Mutating a minibinder against Protein yippee-like

The target is Protein yippee-like from Mesangiospermae, possibly a single domain of it.

Target sequence: MGRLFVVNLEGQIYSCKFCRTHLALYEDIISKSFHSRHGKAYLFNKVVNVCLGKIEERLMMTGMHTVADIFCVGCGSMVGWKYETAHEKNQKYKEGKSVLERFKVLGPDESSHWGVSHEADAGGSEGDDV

Starting binder sequence: GLYEEIEKEIKEAYRVVASKRFAGHRRFQRNGRAKLRQILRRFQETGDAEAVIKLLEQLRKLVFYADLEEEDADLLYGKIFVIIEDLKELQ

The two are predicted to dock like this:
């Protein structure tokens, strides 16, 4: 990885949990209802300061997509994935959008992971912030 | 034609929101149905794509704040997206 400019965001910032690099704005959240194998995830209209991994096809419950994992440029941690293409018309709203795993990031209120329920990661189905 | 397809898409979104699938989210279901009736009426009466898109964005916000399960939210975001894209082609 060569030397990259780190974009500094202003507003309600989501940051890499491990190195605090700015990744996204709250205002760019499209959906808080996503999940990975590891818990809650948010779909963002725009994510910055990430590098894409290998683009690969994945068969998801909603159909075939091509995606790439995304990695924080500050520390190299995998923080989510980016949708390159979606095969189904009703899934194309995801194209060009990125998912950040909630477990991998700190929200705008980094001293408090407040949401609706304290047990959000205990298998609950609520779309709460942590 | 495109007009008839858009009308069909709006009616299908209404049917989905009104279904048992969303019965556990009563405030969302009530508000979503009302918004979709408004969307359908505006589309049928005027065909004003910009006005209908604005109403669809309001529906998208209802979905956003409803704390739906992933599959349910994905379904509705997808339907809203398709309708908006088709409305853009109508302009």
């Amino acid at each position: 990885m060569g030397r990259l400019f780190v974009v500094n965001l202003e507003g309600q910032i989501y940051s890499c949990k491990f190195c605090r690099t700015h990744l996204a704005l709250y205002e760019d959240i499209i959906s808080k209802s996503f999940h990975s194998r590891h818990g809650k995830a948010y779909l963002f209209n725009k994510v910055v300061n990430v590098c894409l991994g290998k683009i690969e096809e994945r068969l998801m419950m909603t159909g075939m997509h091509t995606v790439a994992d995304i990695f924080c440029v500050g520390c190299g941690s995998m923080v989510g994935w980016k949708y390159e293409t979606a095969h189904e018309k009703n899934q194309k709203y995801k194209e060009g959008k990125s998912v950040l795993e909630r477990f991998k990031v700190l929200g705008p209120d980094e001293s408090s992971h407040w949401g609706v329920s304290h047990e959000a990661d205990a298998g609950g189905s609520e779309g709460d912030d942590v | 034609g495109l007009y008839e397809e858009i009308e069909k898409e709006i009616k299908e979104a209404y049917r989905v929101v009104a279904s048992k699938r969303f019965a556990g989210h009563r405030r969302f279901q009530r508000n979503g149905r009302a918004k979709l009736r408004q969307i359908l009426r505006r589309f049928q009466e005027t065909g004003d794509a910009e006005a209908v898109i604005k109403l669809l964005e309001q529906l998208r916000k209802l979905v956003f704040y409803a704390d739906l399960e992933e599959e349910d939210a994905d379904l509705l975001y997808g339907k809203i997206f398709v309708i908006i894209e088709d409305l853009k082609e109508l302009q």

The structures and effects described here all come from a computational model, so they are plausible predictions that no measurement has verified.

Round 1. The variant carrying L68H and E71V shows a large loss of predicted affinity. In the starting binder, loop residue Leu68 makes a backbone hydrogen bond to target Ser33, and Glu71 on helix 4 rests against target Met61. The variant cannot be placed reliably on the target, so its contacts are unknown. Histidine may disturb the loop, or the short, branched valine may suit the helix poorly, but the two effects cannot be separated. The starting binder remains the parent sequence.

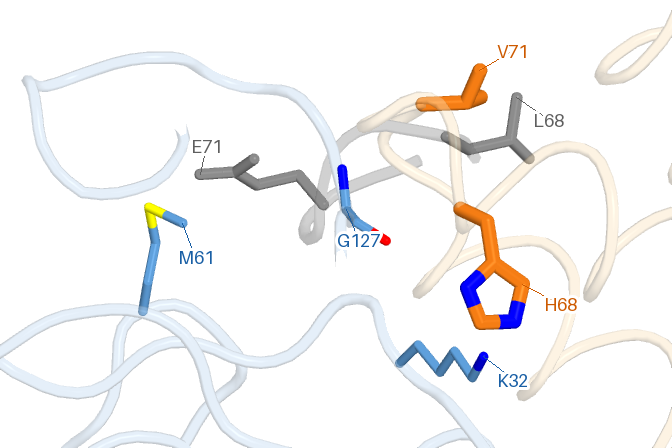
L68H and E71V laid onto the parent's pose near target Lys32, Met61 and Gly127, with old side chains in gray, new ones in orange and target residues in blue. Throughout, dashed lines are the polar contacts of just the one model drawn; the discussion ignores those that don't recur across predictions.

Round 2. With D86E introduced, the modelled affinity of the binder for the target holds about steady. Asp86 on binder helix 4 forms a salt bridge with target Lys89, and Glu86 forms the same bridge. Glutamate keeps the negative charge and adds a methylene group, a difference in reach that the flexible lysine can probably absorb. The mutation is not carried forward.

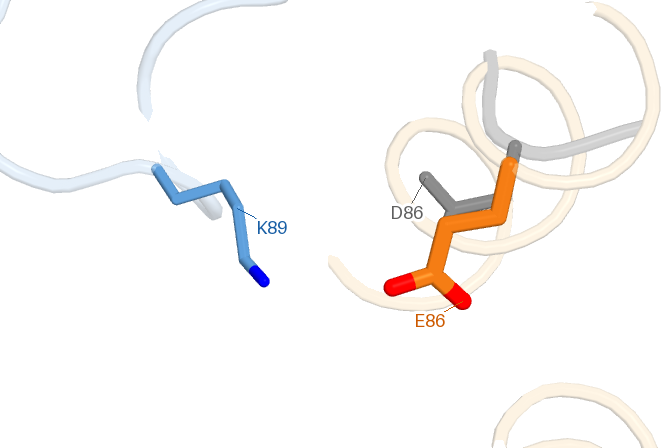
D86E beside target Lys89.

Round 3. With F81D in place, predicted binding is much weaker than for the parent sequence. Phe81 on binder helix 4 lies against target Lys92 and Tyr93, where its ring can cover the hydrocarbon part of the lysine and meet the aromatic tyrosine. With aspartate, the model finds no dependable binding arrangement. A small, charged side chain probably cannot replace that broad nonpolar surface, even with a lysine nearby. Phe81 stays.

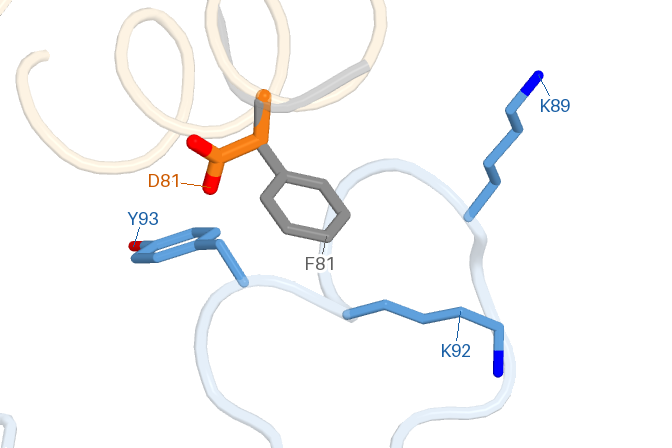
F81D laid onto the parent's pose, with target Lys89, Lys92 and Tyr93.

Round 4. Within the binder, the paired E69R and E70Y mutations greatly increase its computed affinity for the target. Binder position 69 lies in a loop and only grazes target Ser33, whether it is glutamate or arginine. On helix 4, Glu70 sits against target Ser33 and Phe34 and hydrogen bonds to target His35, including its backbone. Tyr70 keeps the contact with Ser33 and Phe34 but hydrogen bonds to target Lys94 in place of His35. The backbone bond from binder Leu68 to target Ser33 is also lost.

An aromatic ring plausibly suits the surface around target Phe34 better than a carboxylate does, and the tyrosine hydroxyl still offers a polar partner. The contacts therefore point toward Tyr70, but Arg69 arrives with it and may contribute through charge or loop shape. Both mutations enter the parent sequence.

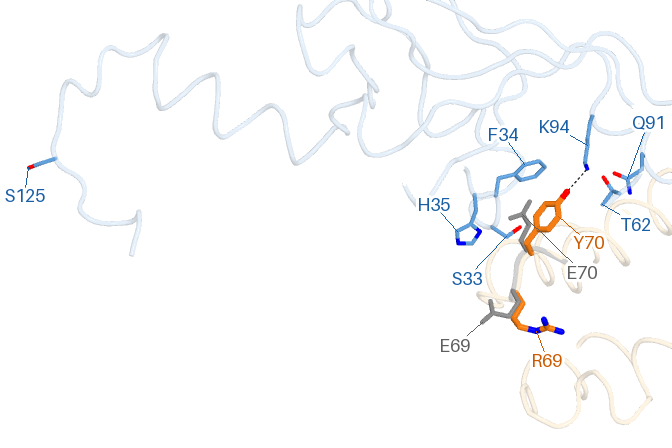
E70Y and E69R, with target residues including Ser33, Phe34, His35 and Lys94.

Round 5. Incorporating F64Y and Y70G is predicted to reduce affinity sharply. Phe64 on binder helix 3 lies along the target loop from Ile29 to Lys32, and Tyr64 would bring a polar hydroxyl to this partly hydrophobic patch. Glycine at binder position 70 removes the side chain that meets target Ser33, Phe34 and Lys94, and it also tends to destabilize helices. The variant's placement is too uncertain to show which change matters more. Neither is kept.

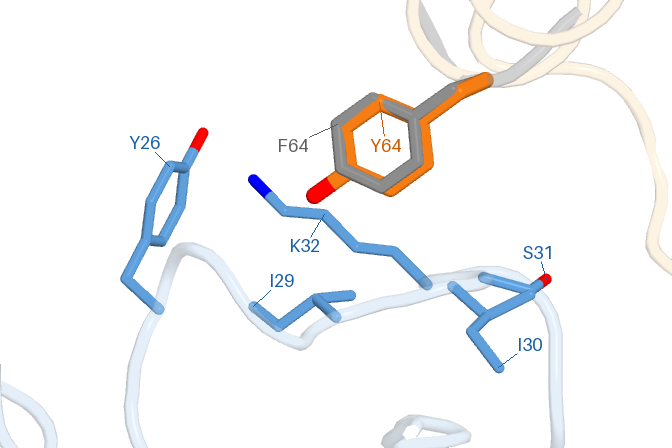
F64Y laid onto the parent's pose, with target Tyr26, Ile29, Ile30, Ser31 and Lys32.

Round 6. The variant combining F64E and Y70D gives a large drop in predicted affinity. The same two binder rings are now replaced by acids, and no well-defined complex emerges. Glu64 would put a charge beside target Ile29 and Ile30, while Asp70 would offer little surface to target Phe34. The starting binder accommodates an acid at position 70, though a longer one, so charge alone is an incomplete explanation there. The parent sequence is unchanged.

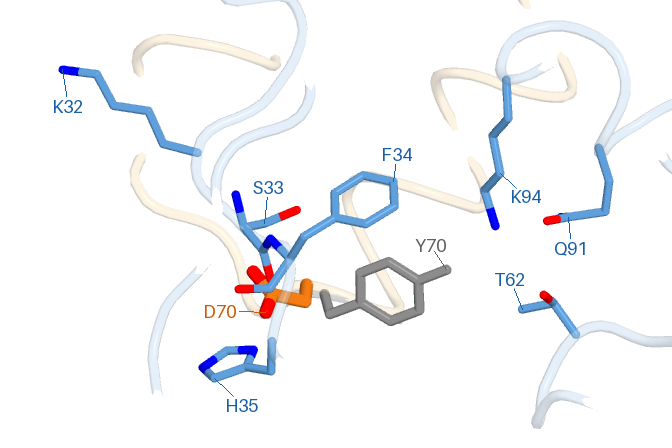
Y70D laid onto the parent's pose, with target residues including Ser33, Phe34, His35 and Lys94.

Round 7. With L68D introduced, the computed affinity falls steeply. In the parent sequence, Leu68 makes only glancing contact with target Ser33, yet the aspartate variant has no trustworthy position on the target. The contacts do not explain this result. Leucine may help shape the binder loop between helices 3 and 4, an inference that would also fit the histidine variant in round 1. Leu68 is retained.

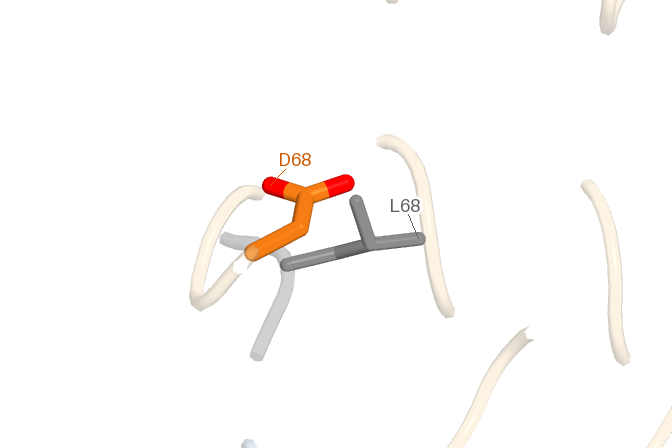
L68D laid onto the parent's pose, with no target residue close enough to be drawn.

Round 8. With Y77K in place, binding is expected to be far weaker than for the parent sequence. Tyr77 on binder helix 4 hydrogen bonds to the backbone of target Ile30 and sits against target Ser31 and Tyr93, linking a target loop to a target helix. The lysine variant does not settle into a credible complex. Lysine can donate a hydrogen bond, but its flexible, charged chain is probably a poor substitute for a rigid ring that holds a hydroxyl in position. Tyr77 stays.

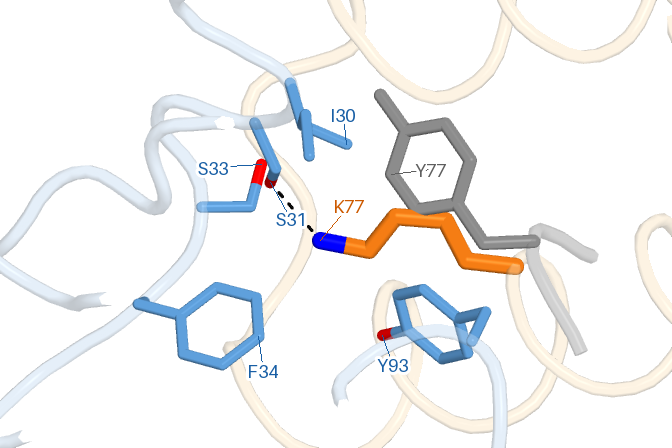
Y77K among target Ile30, Ser31, Ser33, Phe34 and Tyr93.

Round 9. Within the binder, the Y65I and Y77Q mutations together markedly decrease its predicted affinity. Tyr65 on helix 3 just brushes target Tyr26, and Ile65 makes no consistent contact with the target. Gln77 preserves the hydrogen bond to the backbone of target Ile30 and the contact with target Tyr93, but it no longer lies against target Ser31. Binder Phe64 loses its contact with Ser31 as well. This suggests that the hydrogen bond is insufficient without the ring's bulk, although Ile65 may share responsibility. Both mutations are set aside.

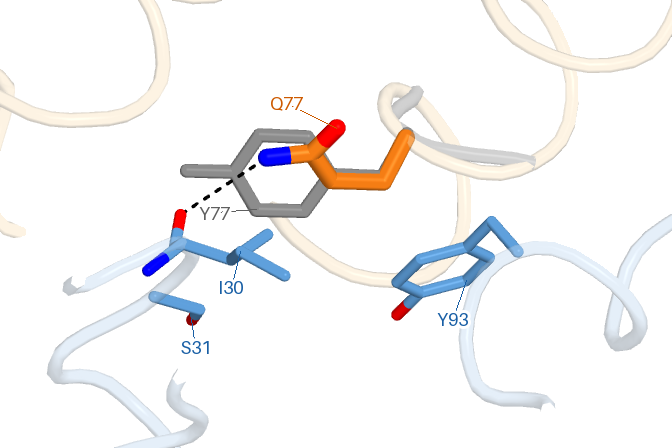
Y77Q with target Ile30, Ser31 and Tyr93.

Round 10. Incorporating A73L is predicted to boost affinity. Ala73 on binder helix 4 makes only marginal contact with target Ser33, whereas the longer Leu73 reaches target Ser31 and sits against it. Neighboring contacts shift too. Binder Leu68 regains its backbone hydrogen bond to target Ser33, binder Tyr77 exchanges contact with target Ser31 for contact with Ile30, and binder Phe64 loses touch with target Lys32. Leucine is well suited to helices and probably fills space that alanine leaves open, seating the binder more snugly along the target loop. A73L joins the parent sequence.

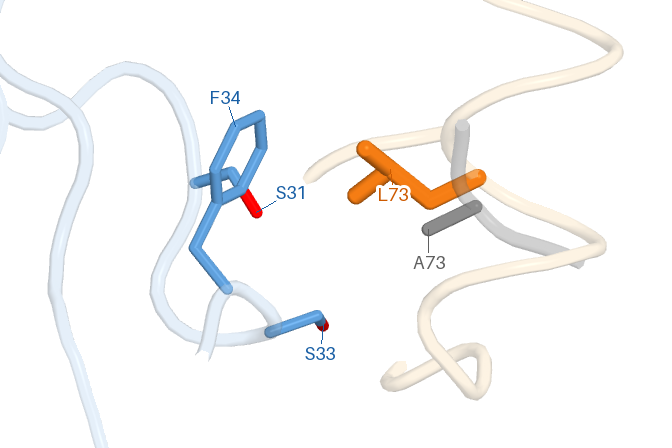
A73L with target Ser31, Ser33 and Phe34.

Round 11. The variant with Y70Q and F81A shows a large loss of modelled affinity. In the updated parent sequence, Tyr70 touches target Ser33, Phe34, Thr62 and Val130 and hydrogen bonds to target Lys94, while Phe81 covers target Lys92 and Tyr93. Glutamine could still make a hydrogen bond but has no ring, and alanine leaves only a methyl group. The model cannot position this variant with any certainty. Lost aromatic surface at either site could account for that, and neither mutation is adopted.

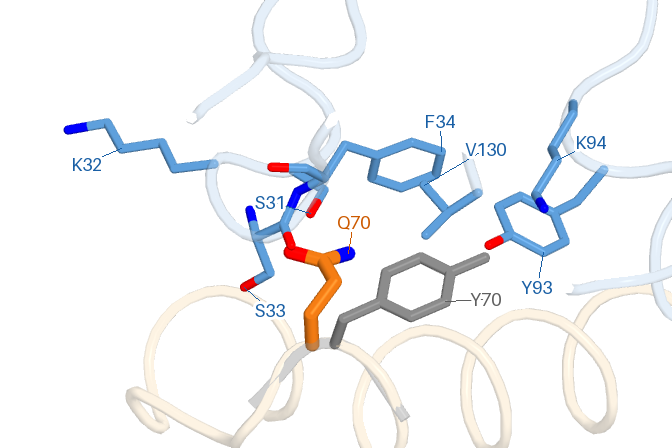
Y70Q laid onto the parent's pose, with target residues including Ser33, Phe34, Lys94 and Val130.

Round 12. With F81E introduced, the predicted affinity of the binder for the target falls a long way. The contacts of binder Phe81 with target Lys92 and Tyr93 give way to a complex with no reliable geometry. Glutamate reaches farther than the aspartate of round 3 and might seem a natural partner for target Lys89 or Lys92, yet the outcome is similar. Nonpolar coverage appears to matter more here than an opposite charge. Phe81 is kept.

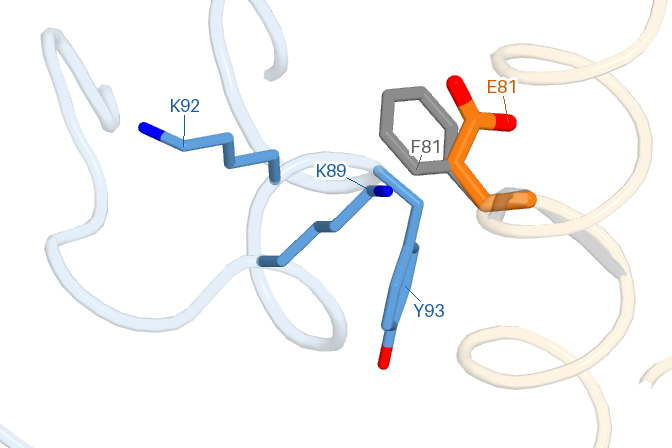
F81E laid onto the parent's pose, with target Lys89, Lys92 and Tyr93.

Round 13. With F64M and Y77V in place, computed binding is much weaker than for the parent sequence. Binder Phe64 rests on target Ile29, Ile30 and Ser31, while binder Tyr77 contacts target Ile30 and Tyr93 and hydrogen bonds to the Ile30 backbone. Both replacements are hydrophobic, but methionine lacks a flat face, and valine is short and has no side-chain hydrogen bond to offer. The variant's binding mode is unresolved, and the loss cannot be assigned to either mutation alone. The parent sequence stands.

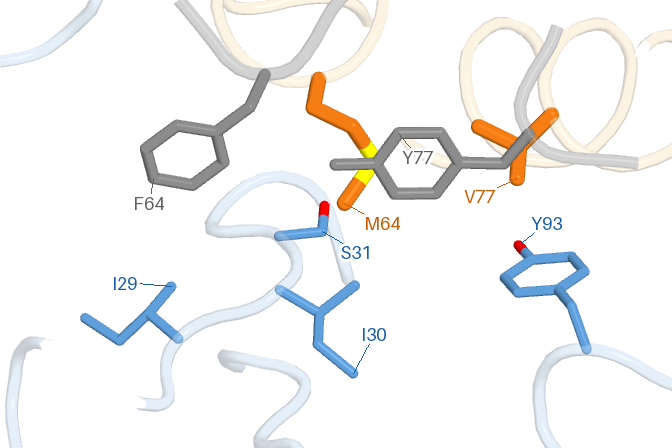
F64M and Y77V with target Ile29, Ile30, Ser31 and Tyr93.

Round 14. Within the binder, the Y70M change strongly decreases its expected affinity for the target. Methionine could supply nonpolar surface near target Phe34, Thr62 and Val130, but it lacks both the ring and the hydroxyl that lets Tyr70 bond to target Lys94. No convincing complex is obtained. This single mutation shows that the parent's predicted binding depends on Tyr70, probably through shape and hydrogen bonding together. The starting glutamate, which does support a modelled complex, also pairs surface contact with hydrogen bonding. Tyr70 remains.

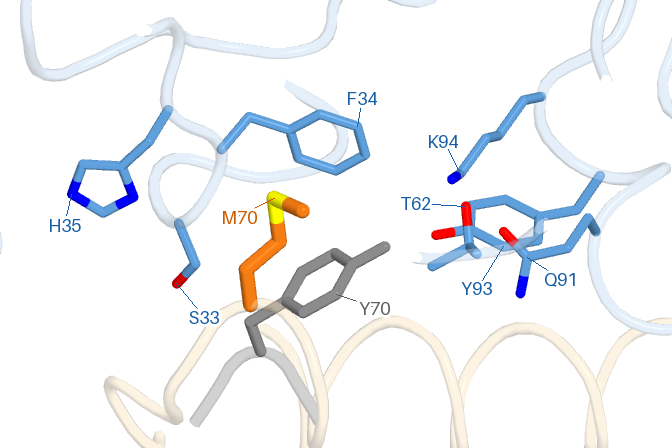
Y70M with target residues including Ser33, Phe34, Thr62 and Lys94.

Round 15. Incorporating Y77L is predicted to reduce affinity severely. Leucine is a plausible hydrophobic neighbor for target Ile30 and Tyr93, but its side chain cannot reproduce the hydrogen bond from binder Tyr77 to the Ile30 backbone. The variant's location on the target is uncertain. Taken with the lysine, glutamine and valine variants, this suggests that the site needs a ring and a hydrogen bond donor in the same side chain. The mutation is dropped.

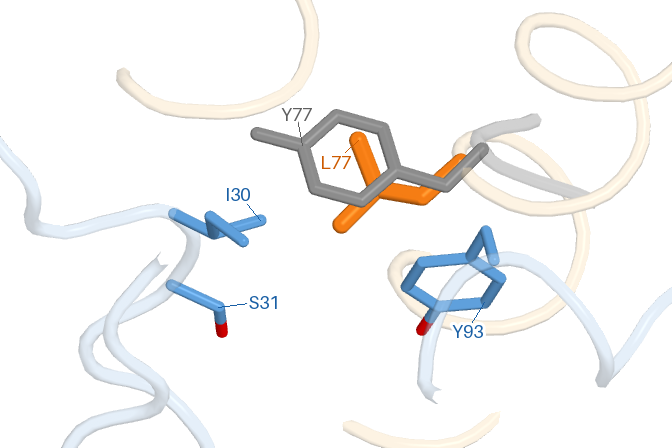
Y77L with target Ile30, Ser31 and Tyr93.

Round 16. The F81I variant shows a large loss of predicted affinity. Isoleucine preserves the nonpolar character of binder Phe81, but it is shorter and branches close to the backbone, so it may fail to spread across target Lys92 and Tyr93. The model again finds no dependable placement. Together with the aspartate, glutamate and alanine variants, this points to a need for a broad, flat ring. The parent sequence keeps Phe81.

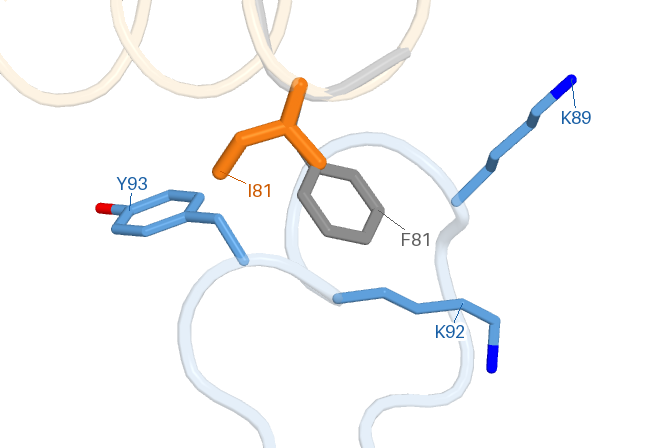
F81I laid onto the parent's pose, with target Lys89, Lys92 and Tyr93.

The best design overall is the one from round 10, carrying E69R, E70Y and A73L. Its predicted affinity is far higher than that of the starting binder, and its interface is modelled with confidence.

Final binder sequence: GLYEEIEKEIKEAYRVVASKRFAGHRRFQRNGRAKLRQILRRFQETGDAEAVIKLLEQLRKLVFYADLRYEDLDLLYGKIFVIIEDLKELQ

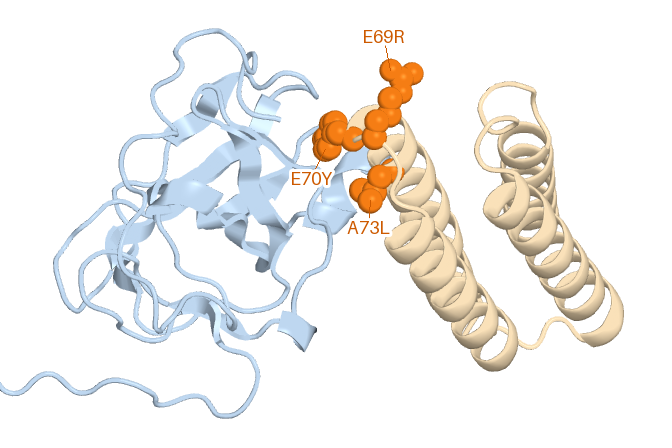
The whole final complex, with the target in pale blue, the binder in pale orange and the side chains that differ from the start as orange spheres.

For this target, the predictions favor a row of aromatic side chains on binder helix 4, facing the target stretches from Ile29 to Phe34 and from Lys89 to Lys94. Binder position 70 does best with tyrosine, which lies against target Phe34 and hydrogen bonds to Lys94. Position 77 favors tyrosine, which links the target's Ile30 backbone to Tyr93, and position 81 favors phenylalanine over target Lys92 and Tyr93. At binder position 73, leucine is preferred to alanine and reaches target Ser31. Binder Phe64 covers target Ile29 to Ser31 and seems worth keeping, although it is only ever changed alongside another residue.

Other contacts complete the modelled interface. Binder position 86 pairs with target Lys89 about equally well as aspartate or glutamate. Binder Asp74 hydrogen bonds to target Gln91 and Tyr93 and forms a salt bridge with Lys94, and binder Val82 rests against target Lys89 and Asn90, though neither is tested by mutation. The separate contribution of binder Arg69 is also unknown. The predictions argue against exchanging the interface rings for charged, small or aliphatic side chains, against putting an acid at binder position 81 to meet the target's lysines, and against an aspartate in place of binder Leu68, however slight that side chain's contact with the target appears.